Client: An aspartate on a loop of my target, a ChrR-like cupin domain-containing protein, sits against both CDR2 and CDR3 of my nanobody.

Target: MSQLKTILAGLGLAAVTSLPVAAQDRFPDQMVRTPAENIPWQPLFPGVEAFALYGGLDQGVATAFIARTDPGQSMALPHTHSDGYWGFILAGNHQHWEMSEPDQGPILTAGSSWYQPADVPHADLCVGPEHCITLVVFEERADFIPVQ

Starting nanobody: QVQLVESGGGSVQAGGSLRLSCVASGDTDSIQTVGWFRQAPGKEREGVAALSVYLGSTYYADSVKGRFTVSLDNAKNTVYLQMNSLKPEDTALYYCAARVYLSDLRDFDTPYTYWGQGTQVTVSA

Predicted starting complex, target first:
């Protein structure tokens, strides 16, 4: 559901979505907890929602976010990032593979992790039947670059 | 393919306002970022504003911050640039551009993928 995006962009003629760019603080002065039922999911791609723990995917900074991906959906295929990064499976059945591989690799379940080097084309899939929940950590900067 | 068409340019006196529109068509779901650029006569093209389509984040160059506002109307596939308190130095050909990747909004140096043909803004003293 892109309700938040629609509300912000669709509220009219000006400016609700034009607030200044702000990264989430990586080291806030106060303890933070967010129960799973209260996660303020935001649209990221079709069929993919995200919640930044810190940073921001369009801020060029260190970013950690969790993603909720619909079954049968990928975050995008195929793509690269400017830096290598780590991912962790919190729920669901996930596949991650480099485009040079002959198949889509093993199914990764909760507790699994992956590392993906910079500039290498790769793809992913949430196999199902449940949504996939993943934690993705970019230690220096986050970006997402589709491969043509 | 994505096509971008700007409109709303014109002539105004200093202190006036204009609203530019950028209508996108084609594979618009692939667009991650829309940027506004301008090129004054005899100068290099420069970025003035950017918007993350899905995240809603915005960025403004220092020269226009507080005077220009970028916004999105998803129902019309249209991005607006509201320009207030216009100055003669804002005179330029204004372009909208789109890219299909997600990265630092402040980076206008990495090329954008799709470009409109531009709309002229002229601000007289």
């Amino acid at each position: 559901m892109s309700q938040l995006k629609t509300i912000l962009a669709g509220l009219g003629l000006a400016a609700v979505t034009s607030l200044p760019v702000a990264a989430q603080d990586r080291f806030p002065d106060q303890m933070v907890r967010t129960p799973a039922e209260n996660i303020p999911w935001q649209p990221l791609f079709p069929g993919v929602e995200a919640f930044a723990l810190y940073g921001g995917l369009d801020q060029g900074v260190a970013t950690a976010f969790i993603a909720r991906t619909d079954p049968g959906q990928s975050m995008a295929l195929p793509h690269t990032h400017s830096d290598g990064y780590w991912g962790f499976i919190l729920a669901g059945n996930h596949q991650h593979w480099e485009m040079s591989e002959p198949d889509q690799g093993p199914i990764l379940t909760a507790g699994s992790s992956w590392y993906q080097p910079a500039d290498v084309p790769h793809a992913d899939l949430c196999v199902g039947p449940e949504h996939c929940i993943t934690l993705v950590v970019f230690e220096e900067r986050a970006d997402f670059i589709p491969v043509q | 393919q994505v096509q971008l068409v700007e409109s709303g340019g014109g002539s105004v006196q200093a202190g006036g306002s204009l609203r530019l529109s950028c209508v996108a068509s084609g594979d618009t779901d692939s667009i991650q970022t829309v940027g506004w650029f301008r090129q004054a006569p005899g100068k290099e093209r420069e970025g003035v504003a950017a918007l993350s389509v899905y995240l809603g984040s915005t960025y403004y160059a220092d020269s226009v911050k507080g005077r220009f506002t970028v916004s999105l109307d998803n129902a019309k596939n249209t991005v607006y640039l509201q320009m207030n308190s216009l100055k003669p130095e804002d005179t330029a050909l204004y372009y909208c551009a789109a890219r299909v990747y997600l990265s630092d909004l402040r980076d206008f140096d990495t090329p954008y993928t799709y470009w409109g043909q531009g709309t002229q803004v002229t601000v007289s003293a």

Consultant: That is target D58, numbering each chain sequentially. It hydrogen-bonds to nanobody S52 and S57 and, backbone to backbone, to L105. All structures and binding effects here are computed, not measured.

Client: What about Y54L/L105F? Y54 in CDR2 rests on target L44, and L105 in CDR3 lies against D58.

Consultant: The calculation strongly disfavors it and finds no reliable pose. Losing one ring or adding the other could be responsible.

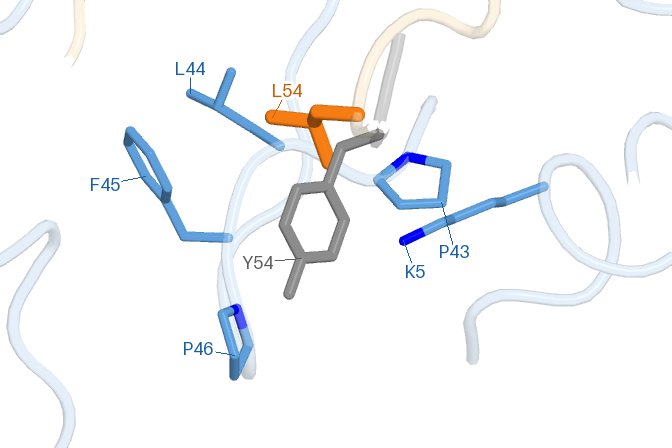
Y54L overlaid on the parent pose near target L44 and F45, with the old side chain gray, the new orange and target residues blue. Dashes in these pictures mark polar contacts in a single prediction; only those that persist from model to model count as bonds in the text.

Client: Y59F? This CDR2 tyrosine has no consistent target contact.

Consultant: It is predicted to be tolerated, without gain. Phenylalanine makes no lasting contact either, so the hydroxyl seems dispensable.

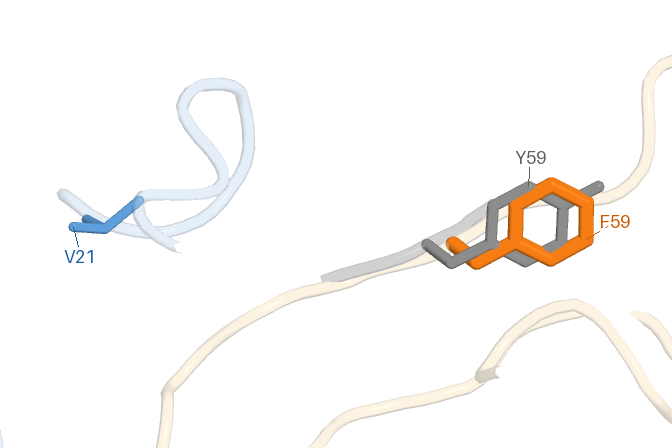
Y59F with target V21.

Client: S52K/D104G? S52 bonds to target D58, and D104 in CDR3 leans on target Q59 and G60.

Consultant: Predicted affinity is far lower, with no dependable pose. Lysine may be too long to replace serine's bond, while glycine removes a contacting side chain.

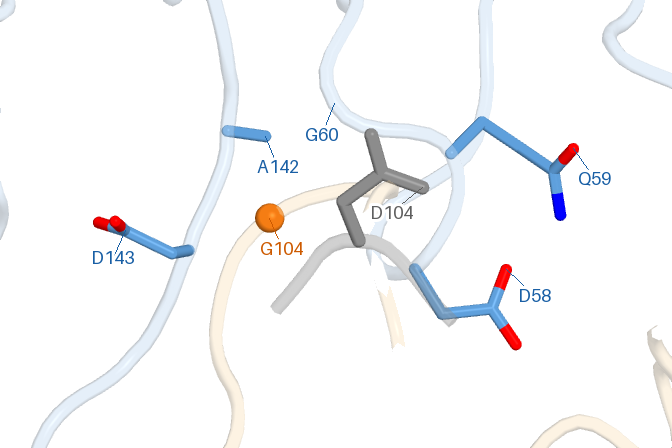
D104G overlaid on the parent pose near target D58, Q59 and G60.

Client: S52F/Y54T, changing the partners of target D58 and L44?

Consultant: This is predicted to be very damaging, and the placement is uncertain. Phenylalanine cannot supply serine's hydrogen bond and threonine offers less surface than tyrosine; either could matter.

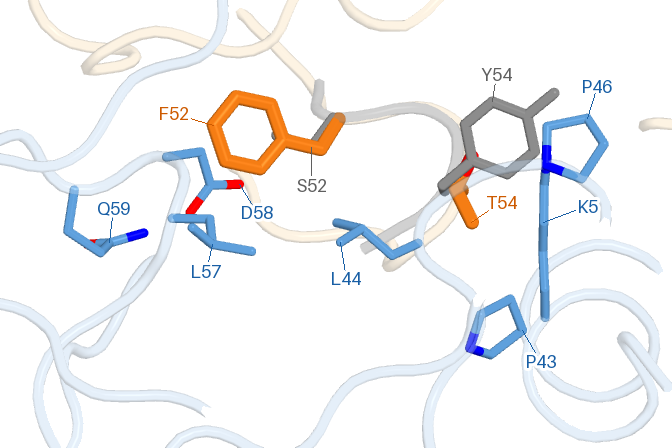
S52F/Y54T overlaid on the parent pose near target L44 and D58.

Client: Q32F/T58L/S103T? Q32 in CDR1 contacts target F45, nanobody T58 bonds to target S18's backbone, and S103 grazes target L57, D58 and D143.

Consultant: The calculation favors this variant, which becomes the parent sequence. F32 meets both F45 and F144, L58 rests on S18, and T103 brushes D58 and D143, though L105 loses its packing against D58. Aromatic packing plausibly helps, but no replacement is isolated.

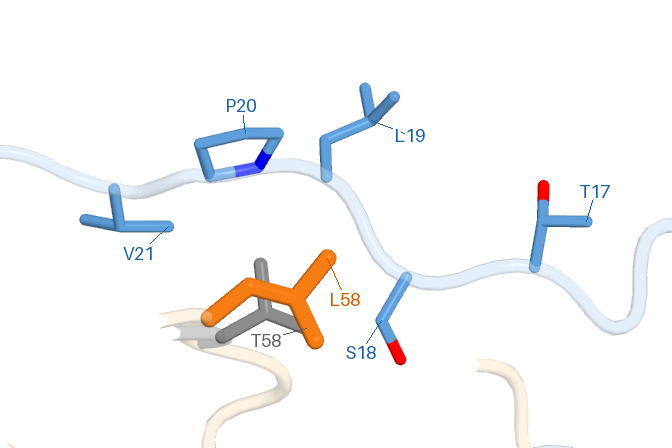
T58L with target S18 and L19.

Client: G56D? This CDR2 glycine skims target S18 and L19.

Consultant: Predicted affinity is lower. Aspartate only grazes target P20, the pose moves, and nanobody Y54 leaves target P46. The loop may need glycine's flexibility or small size.

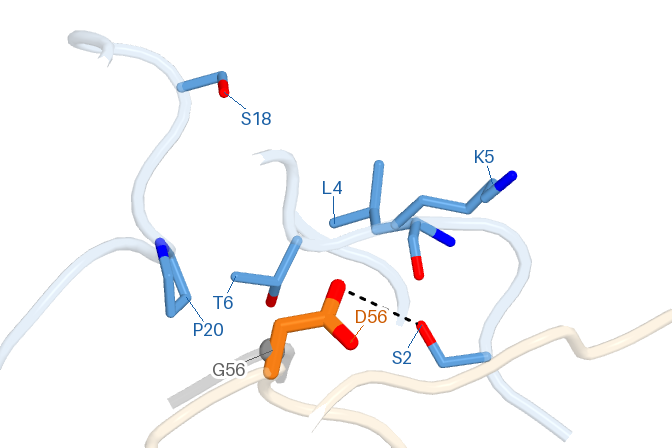
G56D with target S18 and P20.

Client: Y101N/L102M in CDR3? Y101 contacts target I145. L102 touches target L57, D58 and F144, with a backbone bond to F144.

Consultant: The pair is predicted to be advantageous and joins the parent sequence. N101 still meets I145. M102 keeps L57, F144 and the backbone bond, exchanging D58 for F45, while nanobody Y54 loses target L44 and P46. Flexible methionine may suit this hydrophobic patch, though the credit could belong to either replacement.

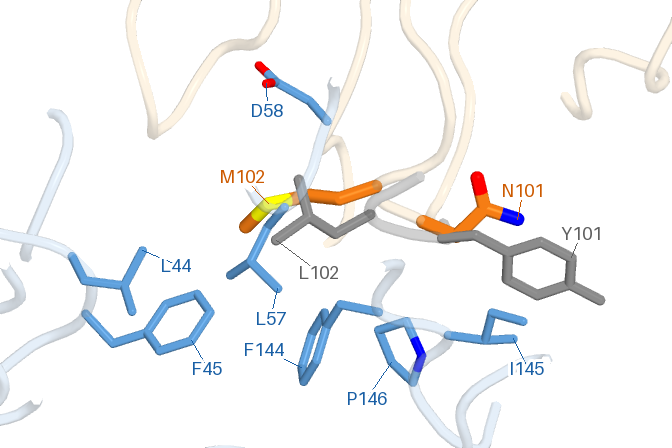
Y101N/L102M with target F45, L57, F144 and I145.

Client: I31R/L58I/T103R? I31 in CDR1 grazes target K5, nanobody L58 now lacks a stable contact, and T103 sits against target D143.

Consultant: It is heavily disfavored by the calculation, leaving no trustworthy pose. Arginine might be repelled by K5 or be too bulky beside D143, despite the opposite charge.

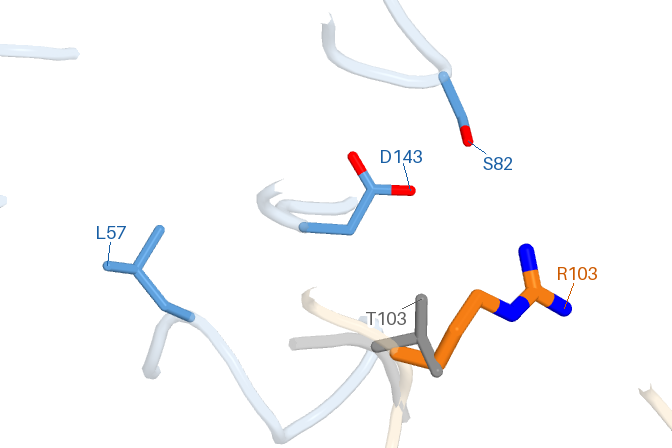
T103R overlaid on the parent pose near target L57 and D143.

Client: V100M? This CDR3 valine lightly touches target P146 and Q148.

Consultant: Predicted affinity is higher, so M100 enters the parent sequence. It merely brushes P146, the pose shifts, and nanobody Y54 loses a contact with target K5. These contacts don't explain the gain.

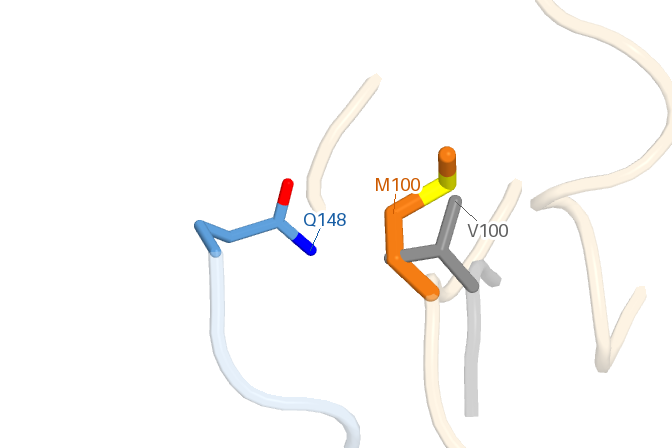
V100M with target Q148.

Client: L58E? The nanobody's leucine now just reaches target V21.

Consultant: The calculation is essentially indifferent, and the parent sequence stays. Glutamate grazes target P20 instead, suggesting a peripheral position that accepts charge.

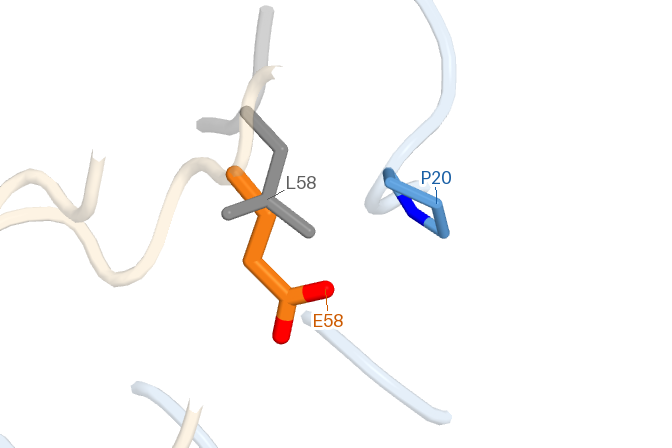
L58E with target P20.

Client: L55D/G56H? L55 lies against target D58, and G56 skims target L19 and V21.

Consultant: Predicted affinity falls sharply, and no convincing pose emerges. Aspartate could repel D58, and histidine could crowd the glycine's space.

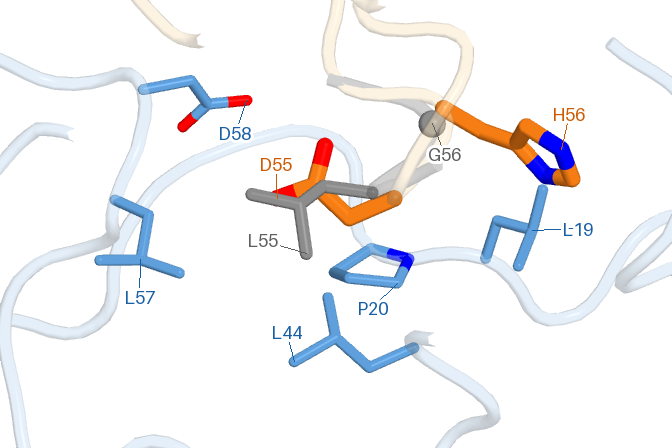
L55D/G56H overlaid on the parent pose near target L19 and D58.

Client: I31H/L58F/D104E? I31 now has no persistent contact, L58 grazes target V21, and D104 rests on target Q59 and G60.

Consultant: The variant is predicted to be severely damaging, with its pose unresolved. D104E alters the closest contact, so the extra length is a suspect, but the new rings cannot be excluded.

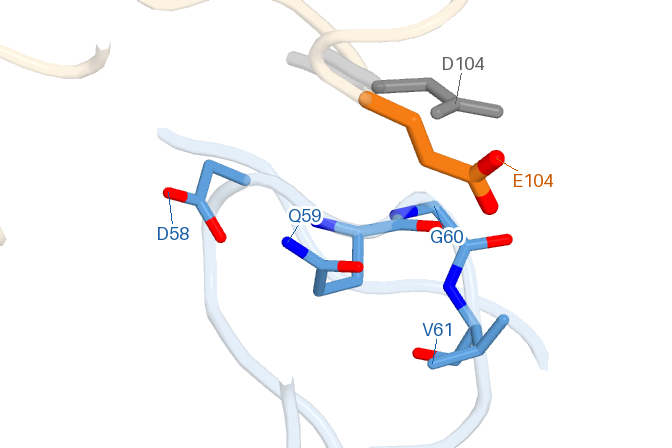
D104E overlaid on the parent pose near target Q59 and G60.

Client: T103G, at the contact with target D143?

Consultant: The calculation disfavors it strongly and yields no credible placement. Glycine probably sacrifices that contact and loosens CDR3.

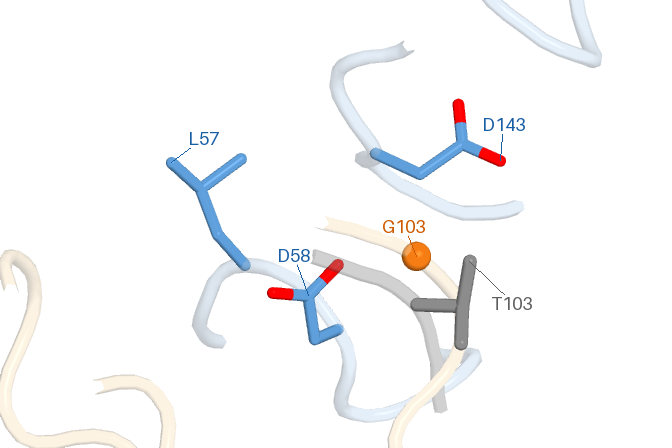
T103G with target L57, D58 and D143.

Client: D104G alone, beside target Q59 and G60?

Consultant: Predicted affinity is much lower. Glycine only skims target D58, Q59 and G60, the pose moves, and nanobody R106 loses its bond to Q59's backbone. Aspartate apparently helps position this loop, and its loss might suffice to explain the S52K/D104G result.

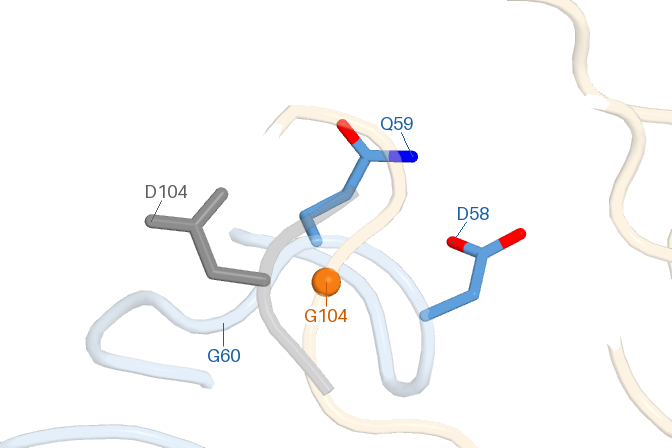
D104G with target D58, Q59 and G60.

Client: G56L/S57G/N101K? G56 is near target L19 and V21, S57 bonds to target D58, and N101 contacts target I145.

Consultant: A large drop in affinity is predicted, with no reliable pose. Removing serine's hydroxyl is one plausible cause, alongside bulk at 56 and charge beside I145.

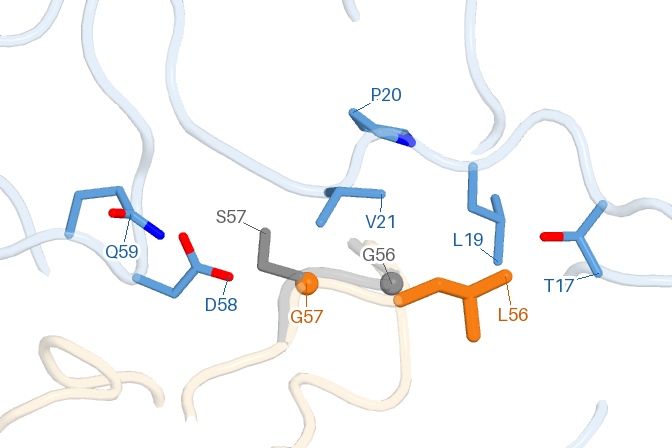
G56L/S57G overlaid on the parent pose near target L19, V21 and D58.

Client: Y54H/G56A/L105I? Y54 now lies against target L4 and F45, G56 brushes target L19 and V21, and L105 keeps its backbone bond to target D58.

Consultant: This is predicted to be highly damaging. H54 bonds to target L44's backbone, A56 grazes V21, and I105 retains the D58 bond. The new bond may not repay tyrosine's lost packing, though the other replacements could contribute.

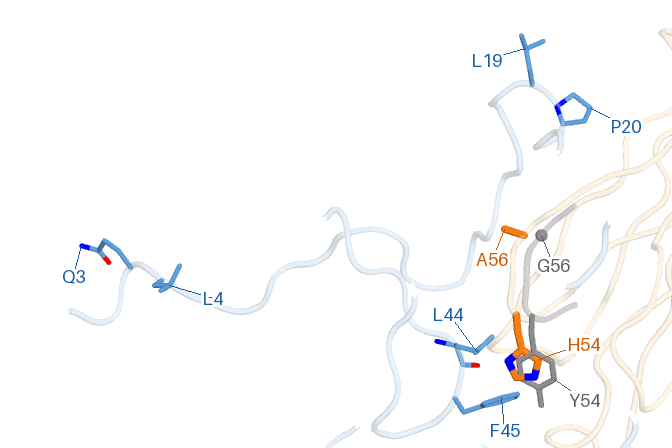
Y54H/G56A with target L4, L19, L44 and F45.

Client: Which design is best overall?

Consultant: The one carrying Q32F/T58L/V100M/Y101N/L102M/S103T. Its predicted affinity is far higher than the start's, and its interface is modelled with confidence.

Final nanobody: QVQLVESGGGSVQAGGSLRLSCVASGDTDSIFTVGWFRQAPGKEREGVAALSVYLGSLYYADSVKGRFTVSLDNAKNTVYLQMNSLKPEDTALYYCAARMNMTDLRDFDTPYTYWGQGTQVTVSA

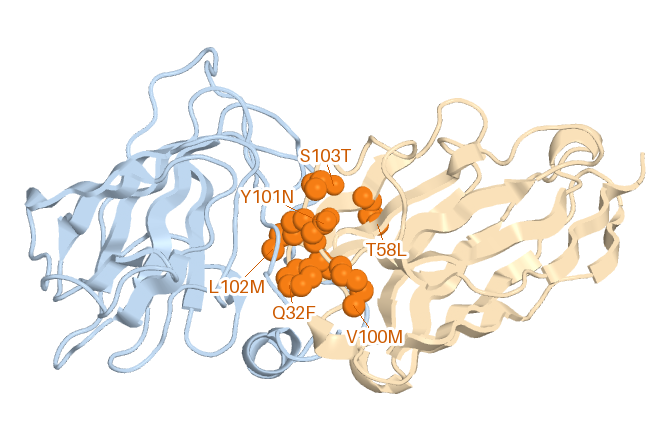
The final complex, with the target pale blue, the nanobody pale orange and side chains that differ from the start as orange spheres.

Client: What does this target want from a binder?

Consultant: Around target D58, the predictions favor small hydrogen-bond donors at nanobody 52 and 57, leucine at 55, and the backbone bond from 105. Against the hydrophobic surface around target F45 and F144, they favor aromatics at 32 and 54 and methionine at 102, whose backbone bonds to F144. Asparagine suffices at 101 beside target I145. Most of these preferences are inferred from combined replacements.

Single replacements give firmer support to methionine at 100, threonine at 103 against target D143, and aspartate at 104 against target Q59 and G60. Nanobody positions 58 and 59 appear to have some freedom. The predictions argue against glycine at 103 or 104, aspartate at 56 and, less certainly, any other side chain at 56 or bulk and negative charge beside target D58.